Scientist: The target is the head-tail adaptor listed under bacteriophage SPP1, from an uncultured Caudovirales phage, and our sequence may be just one domain of it. The starting design is a helical minibinder of 91 residues.

Target sequence: MSNIAISSPFLRAFTHATVTVGTSASTVLDAAITPARRISVIVQNQHATAVITVRFSESGTDGFQVKAGETISLDNYNGHIRCSSDTASTPVHIAFATA

Starting binder: SPEDVKAELREVRAELYEIHAELLEAVEKGKKDGSFSEEMVDYMEELIYDAETGIRAINLYVRSASSEAELEEKKEEFQGYVKFFREILAQ

In silico complex, binder last:
Amino acid sequence: MSNIAISSPFLRAFTHATVTVGTSASTVLDAAITPARRISVIVQNQHATAVITVRFSESGTDGFQVKAGETISLDNYNGHIRCSSDTASTPVHIAFATA
Amino acid sequence: SPEDVKAELREVRAELYEIHAELLEAVEKGKKDGSFSEEMVDYMEELIYDAETGIRAINLYVRSASSEAELEEKKEEFQGYVKFFREILAQ
């Protein structure tokens, strides 16, 4: 059909939104379906006082503690991100971009 | 309501899954029978990544606390992407 490829309409900007995290761990970002180029991920705890635990596997209880107002960023991570909070209804901002 | 728009986004996600499978099949066929140049294969593989990114994006919005207005804006954006992908696949 066409010999001239039309560029994909997707923008290579961050996709981001706030999710409400409870006291039970839940997925906030799915693993990549296919390994992609560098994937950047940003997780921000937007609560005034809560501490969240950011986990990088489908199971397990260990993870990084992210205090109120703090942000973590990950470079070249294609896995799941699961979060829980010590406080119900904790707002957590998630961003990702595929290069 | 936000929940109603999220349900519509899940329908768009289902279309992106279908498109993703069709793109994979088209690339395999084009490689096997030699009908796709290297440039066409590269282009189609980029579209596959874009479909996957769209699926991940919709999953984030479905989980989000975004307003109905924000979700509606994203739904319209992704519906546009579906139309684009369908037009490419129809060629």

Where do they meet?

Colleague: The site spans target strands carrying Thr15, Thr18, Val28 and Phe96, a loop region from Asp30 to Arg38, and the N-terminal stretch through Arg12. The binder faces it mainly with its second and third helices. All structures and binding changes here are computational predictions, unconfirmed by measurement. Each variant is compared with the current lead, initially the starting design.

Scientist: What happens with glutamate in place of Ala57 and phenylalanine in place of Tyr81? Ala57 rests against target Thr15, and Tyr81 against target Pro9 and Phe10.

Colleague: The variant is expected to be a weaker binder. Phe81 keeps both partners, while Glu57 hydrogen-bonds to target Thr15 and reaches Phe96. A charge beside that aromatic ring may be costly, though the edits aren't separated.

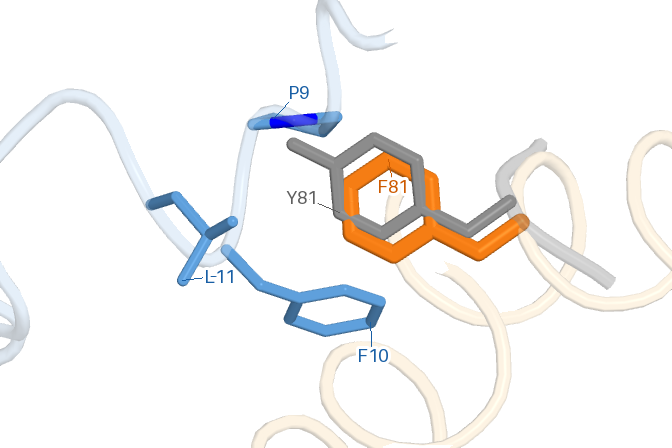
Phenylalanine in place of Tyr81 near target Pro9, Phe10 and Leu11, with the old side chain gray, the new one orange and target residues blue. Throughout, dashed lines are the polar contacts of just the one model drawn; the description keeps to bonds found in a majority of the models.

Scientist: And isoleucine in place of Ala57, by itself, at that Thr15 contact?

Colleague: The modelled interaction gets weaker, although Ile57 touches target Phe10 and Phe96 as well as Thr15. Both replacements are larger than alanine, so space may be tight here.

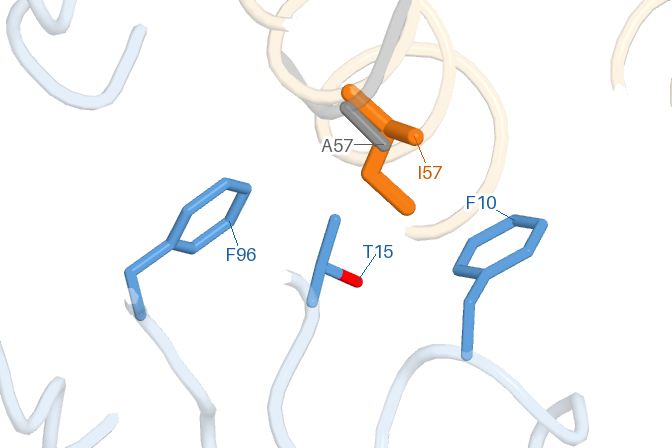
Isoleucine in place of Ala57, with target Phe10, Thr15 and Phe96.

Scientist: What about methionine in place of Arg56? The arginine hydrogen-bonds to the backbone of target Asp30 and lies against Ala32 and Phe96.

Colleague: This is expected to be a stronger binder, and it becomes the current lead. Met56 gives up the hydrogen bond but keeps target Ala32 and Phe96 and adds Ile39. Binder Thr53 also gains packing and a hydrogen bond with target Thr98. A flexible, uncharged side chain probably suits this hydrophobic patch better.

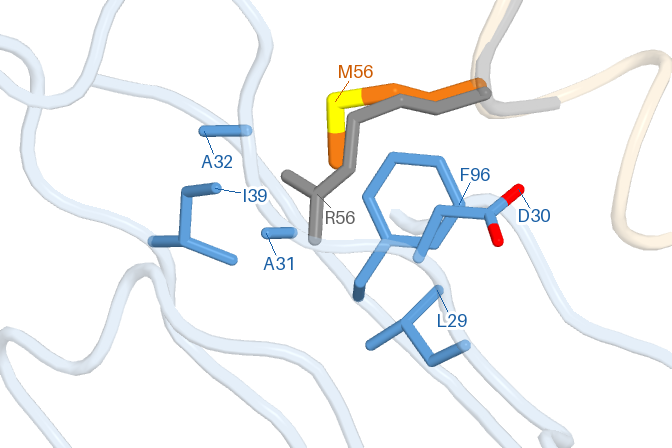
Methionine in place of Arg56, with target Asp30, Ala32, Ile39 and Phe96.

Scientist: Take arginine in place of Asp50 with proline in place of Arg63. Asp50 now touches target Phe10. Arg63 forms a salt bridge with target Asp30, hydrogen-bonds to the Thr27 backbone, and contacts Thr27 and Val28.

Colleague: The modelled interaction gets much weaker. Arg50 only grazes target Ile4, Pro63 only grazes Val19, and binder Thr53 loses its packing against target Thr98. Proline may disturb the helix besides removing the salt bridge, and Arg50 may be repelled by target Arg12. Either could contribute.

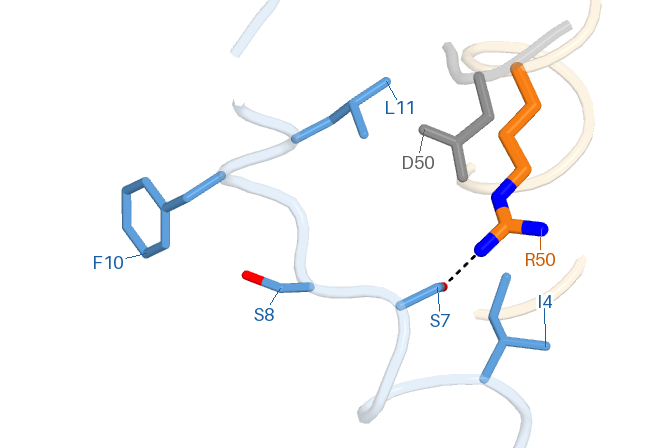
Arginine in place of Asp50, with target Ile4, Ser8 and Phe10.

Scientist: What if the only edit is phenylalanine in place of Arg63, that partner of target Thr27, Val28 and Asp30?

Colleague: It is expected to be a weaker binder. The ring lies against all three but makes neither the salt bridge nor the hydrogen bond. Binder Tyr43 and Tyr49 gain contacts with target Ile6 and Ala99 respectively, apparently too little to replace those polar interactions.

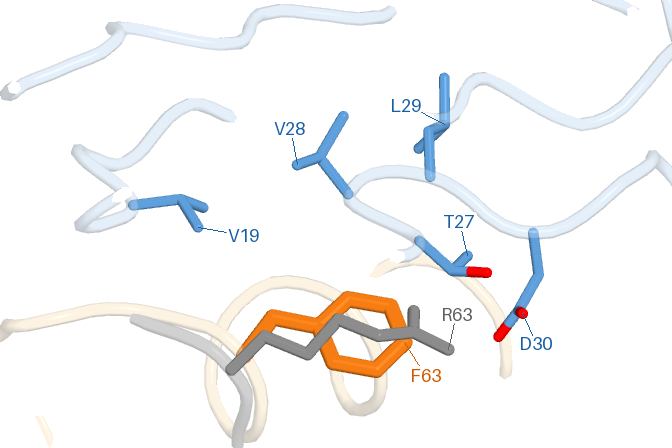
Phenylalanine in place of Arg63, with target Thr27, Val28 and Asp30.

Scientist: How about glutamine in place of Arg63, at the same site, and leucine in place of Ile88, which touches target Ile4?

Colleague: The modelled interaction gets weaker. Gln63 contacts target Val19 and Val28 and hydrogen-bonds to the Val28 backbone, but the salt bridge is gone. Leu88 has no lasting target contact, so there are two plausible costs.

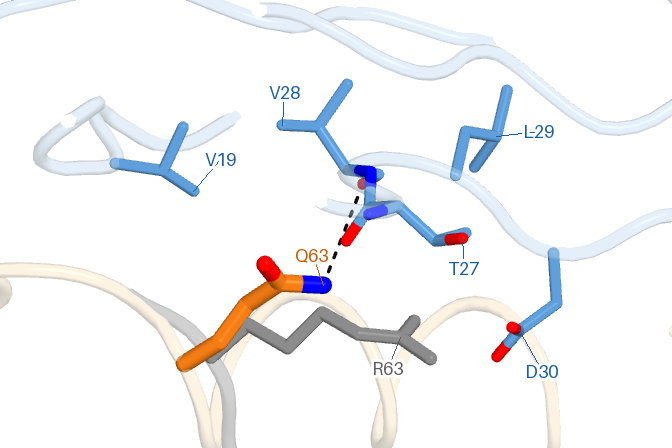
Glutamine in place of Arg63, with target Val19, Val28 and Asp30.

Scientist: Binder Phe36 sits in a loop, against target Met1. What does aspartate in place of Phe36 do?

Colleague: That variant is expected to be a much weaker binder. Asp36 makes no stable contact, and the binder shifts on the target. Binder Ala65 loses its backbone hydrogen bond with target Thr18, and binder Tyr81 leaves target Phe10. Such distant effects suggest the ring helps maintain the binder's shape or seating.

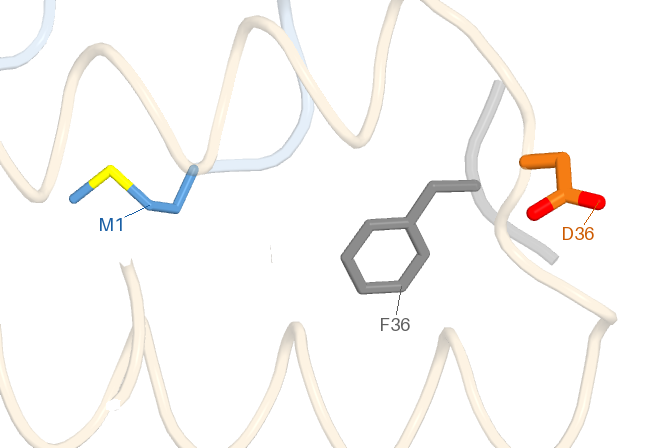
Aspartate in place of Phe36, with target Met1.

Scientist: Consider arginine in place of Met56 and aspartate in place of Gln91. Met56 touches target Ala32, Ile39 and Phe96, while Gln91 just brushes target Met1 and Ser2.

Colleague: The modelled interaction gets weaker. Arg56 misses target Ile39, binder Thr53 loses its hold on target Thr98, and Asp91 has no consistent partner. This agrees with the earlier preference for methionine, although Asp91 could contribute.

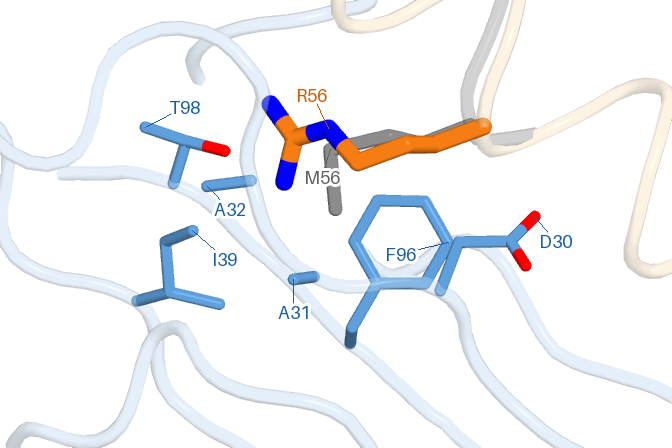
Arginine in place of Met56, with target Ala32, Ile39, Phe96 and Thr98.

Scientist: What of glutamine in place of Arg63 with threonine in place of Ala65? Arg63 pairs with target Asp30, and Ala65 makes a backbone-to-backbone hydrogen bond with target Thr18.

Colleague: The modelled interaction stays about the same, and the current lead stands. Gln63 touches target Val19 and bonds to the Val28 backbone. Thr65 keeps the existing bond and adds another to the target Thr18 backbone, which may offset the lost salt bridge.

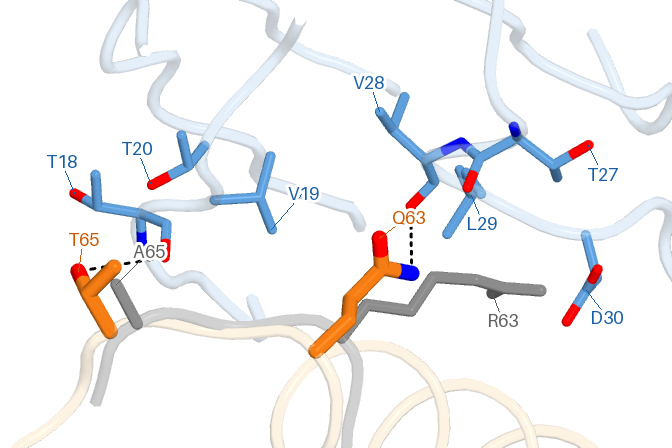
Glutamine in place of Arg63 and threonine in place of Ala65, with target Thr18, Val19, Val28 and Asp30.

Scientist: And tyrosine in place of Asn59, which hydrogen-bonds to target Asp30, with serine in place of Ala65, beside target Thr18?

Colleague: A weaker binder is expected. Ser65 makes the same bonds as threonine did. Tyr59 spreads over target Thr27 through Asp30 and bonds to the Thr27 backbone, but binder Arg63 loses its packing there, and binder Ala57 leaves target Thr15. The ring may be crowding its neighbor, though it isn't tested alone.

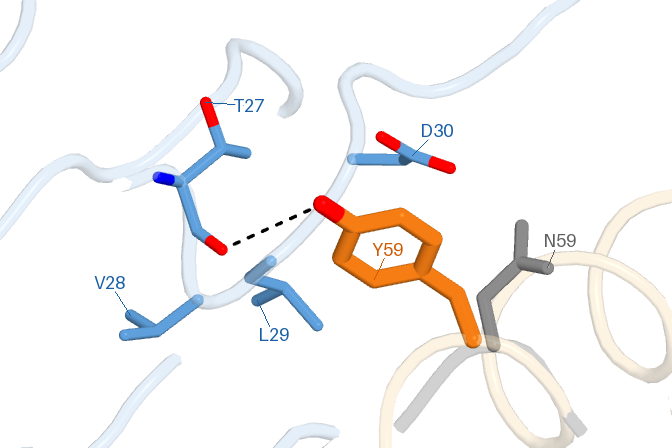
Tyrosine in place of Asn59, with target Thr27, Val28, Leu29 and Asp30.

Scientist: Suppose we have arginine in place of Tyr43 and phenylalanine in place of Leu60. Tyr43 touches target Ile4, and Leu60 sits among target Thr15, His16, Ala17, Ile94 and Phe96.

Colleague: The modelled interaction gets weaker. Arg43 finds no lasting partner. Phe60 keeps leucine's neighbors, but binder Thr53, Ala57 and Arg63 each lose an interaction, even as Met56 gains target Thr98. The bulkier ring may nudge the helix, or the missing tyrosine may matter more.

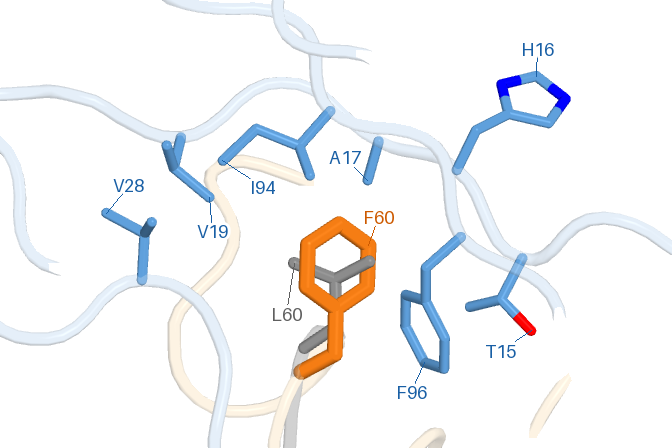
Phenylalanine in place of Leu60, with target Thr15, His16, Ala17, Ile94 and Phe96.

Scientist: What about serine in place of Glu52 and threonine in place of Ala65? Glu52 touches target Ile33 and hydrogen-bonds to Thr34's side chain and backbone. Ala65 still bonds to target Thr18.

Colleague: The modelled interaction gets stronger, and both edits enter the current lead. Ser52 bonds to the target Ile33 backbone, and Thr65 adds its extra bond to Thr18. Binder Tyr17 and Tyr49 reach target Ile33 and Pro35 respectively, though binder Thr53 loses its bond to target Thr98. The smaller serine may let that loop come closer, but the credit can't be divided.

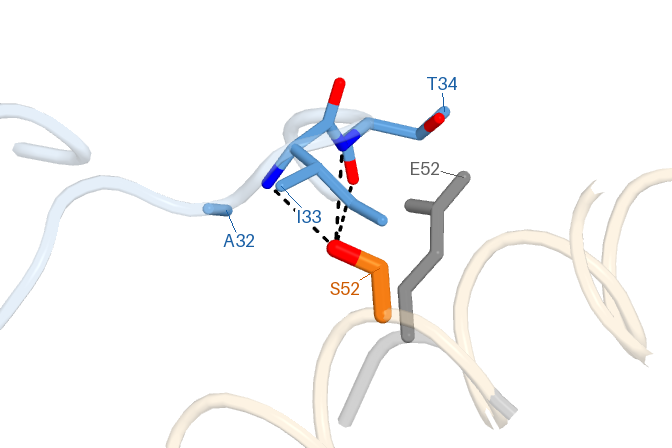
Serine in place of Glu52, with target Ala32, Ile33 and Thr34.

Scientist: Then isoleucine in place of Thr65, with its bonds to target Thr18, and valine in place of Ile88, now without a regular partner?

Colleague: The variant is expected to bind about as well, and neither edit is kept. Ile65 retains the backbone-to-backbone bond and trades the other for packing against target Thr18, perhaps an even exchange. Val88 stays unengaged, and binder Ile55 loses target Ile33.

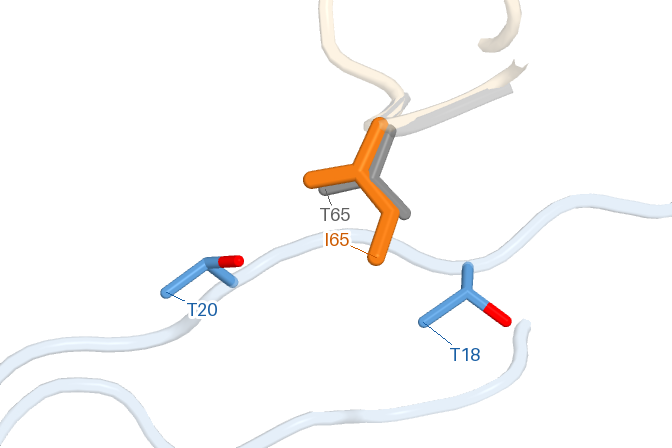
Isoleucine in place of Thr65, with target Thr18 and Thr20.

Scientist: How does arginine in place of Ile48 fare with isoleucine in place of Tyr81? Ile48 has no persistent target contact, and Tyr81 rests on target Pro9 and Phe10.

Colleague: The modelled interaction is essentially unchanged, so the current lead stays. Arg48 only skims target Thr34, and Ile81 keeps both of tyrosine's partners. Position 81 seems to accept a hydrophobic side chain without a ring.

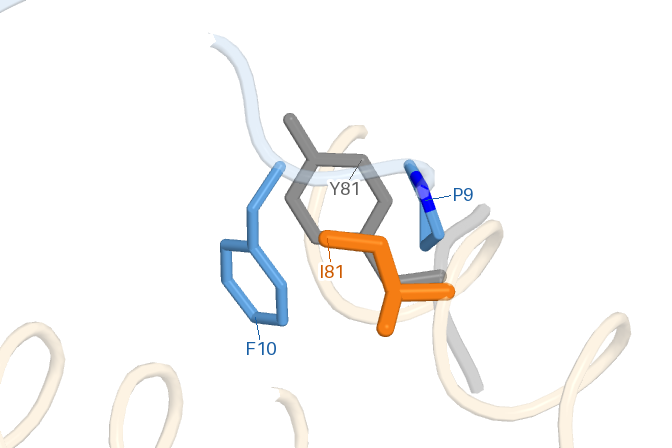
Isoleucine in place of Tyr81, with target Pro9 and Phe10.

Scientist: Take tyrosine in place of Phe36 and tyrosine in place of Met40. Phe36 has no stable target contact at this stage, and Met40 just brushes target Met1.

Colleague: This variant is expected to be a stronger binder and becomes the current lead. Both tyrosines meet target Asn3, and Tyr40 also reaches Ala5. Binder Tyr43 moves from target Ile4 to Ala5 and Ile6, while binder Asp50 gains a salt bridge with target Arg12. Together, the rings probably give the target's N-terminal stretch a broader resting surface.

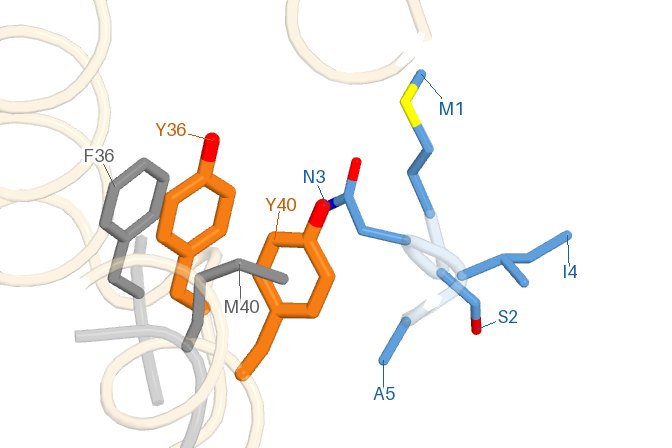
Tyrosine in place of both Phe36 and Met40, with target Met1 through Ala5.

Scientist: And serine in place of Ala69, which has no regular target contact, with isoleucine in place of Phe84, which lies along target Ile6 through Pro9?

Colleague: The modelled interaction gets weaker. Neither new residue holds a contact. Binder Tyr40 loses target Asn3 and Ala5, and binder Tyr43 loses its bond to the target Ile6 backbone. The Phe84 ring probably supports that whole stretch, although an effect of Ser69 can't be excluded.

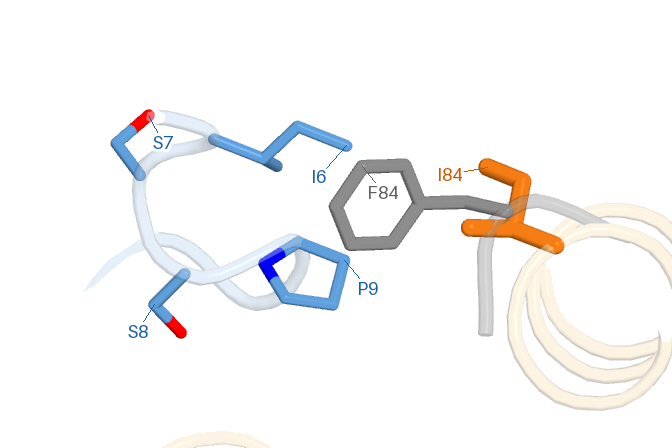
Isoleucine in place of Phe84, with target Ile6, Ser7, Ser8 and Pro9.

Scientist: Asp50 now hydrogen-bonds to target Ser8, touches Phe10 and forms the salt bridge with Arg12. What does threonine in place of Asp50 do?

Colleague: It is expected to make a weaker binder. Thr50 keeps only target Phe10, binder Tyr40 loses target Asn3 and Ala5, and binder Tyr43 loses Ala5 too. The carboxylate seems to anchor the stretch in a way a neutral hydroxyl cannot.

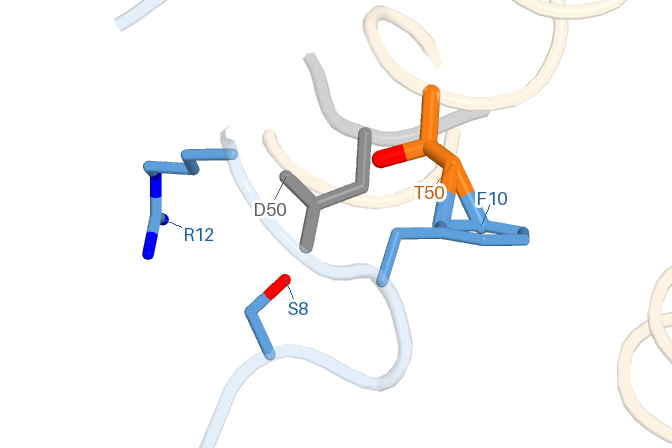
Threonine in place of Asp50, with target Ser8, Phe10 and Arg12.

Scientist: And isoleucine in place of Asp50, at that same Ser8, Phe10 and Arg12 site?

Colleague: The modelled interaction gets weaker here too. Ile50 finds target Ile6 and Leu11, but both polar interactions vanish, along with the same tyrosine contacts. Hydrophobic packing apparently doesn't compensate.

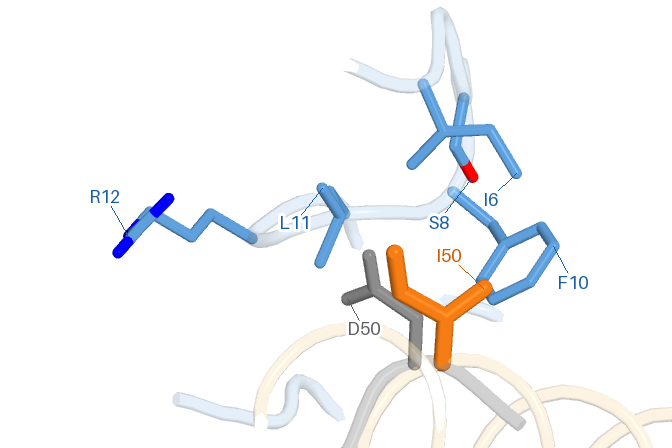
Isoleucine in place of Asp50, with target Ile6, Ser8, Phe10, Leu11 and Arg12.

Scientist: Which design is best overall?

Colleague: The one carrying Tyr36, Tyr40, Ser52, Met56 and Thr65. It is expected to be a much stronger binder than the starting design, and its interface is predicted with confidence.

Final binder: SPEDVKAELREVRAELYEIHAELLEAVEKGKKDGSYSEEYVDYMEELIYDASTGIMAINLYVRSTSSEAELEEKKEEFQGYVKFFREILAQ

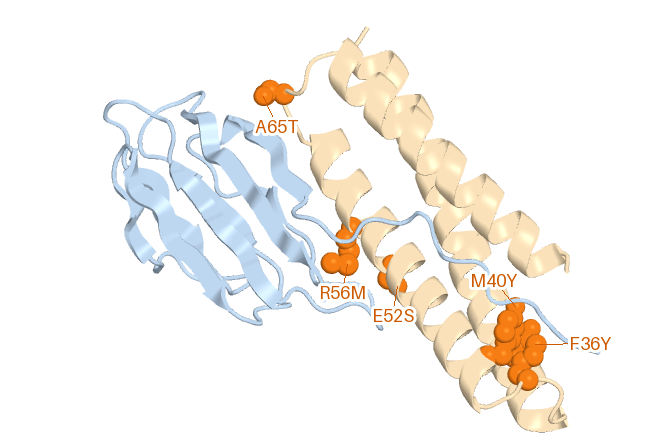
The whole final complex, with the target pale blue, the binder pale orange and the side chains that differ from the start as orange spheres.

Scientist: So what does this target want from a binder?

Colleague: At the center, the predictions favor hydrophobic side chains of moderate size, binder Met56 and Leu60, over the patch around target Phe96, with a small Ala57 beside them. On the flanks they favor complementary charges: binder Asp50 for target Arg12 and Ser8, and binder Arg63 for target Asp30.

Along the target's N-terminal stretch they favor aromatic rings at binder positions 36, 40, 43 and 84, though that evidence comes mostly from paired edits. Binder Ser52 and Thr65, adopted together, offer small hydrogen-bonding groups to the target backbone at Ile33 and Thr18. Isoleucine appears tolerable at binder positions 65 and 81.

The predictions argue against aspartate at binder position 36, arginine at 56, replacing Asp50, and proline or phenylalanine at 63. They also disfavor extra bulk at 57, and possibly at 59 and 60, even when the larger side chain touches more of the target.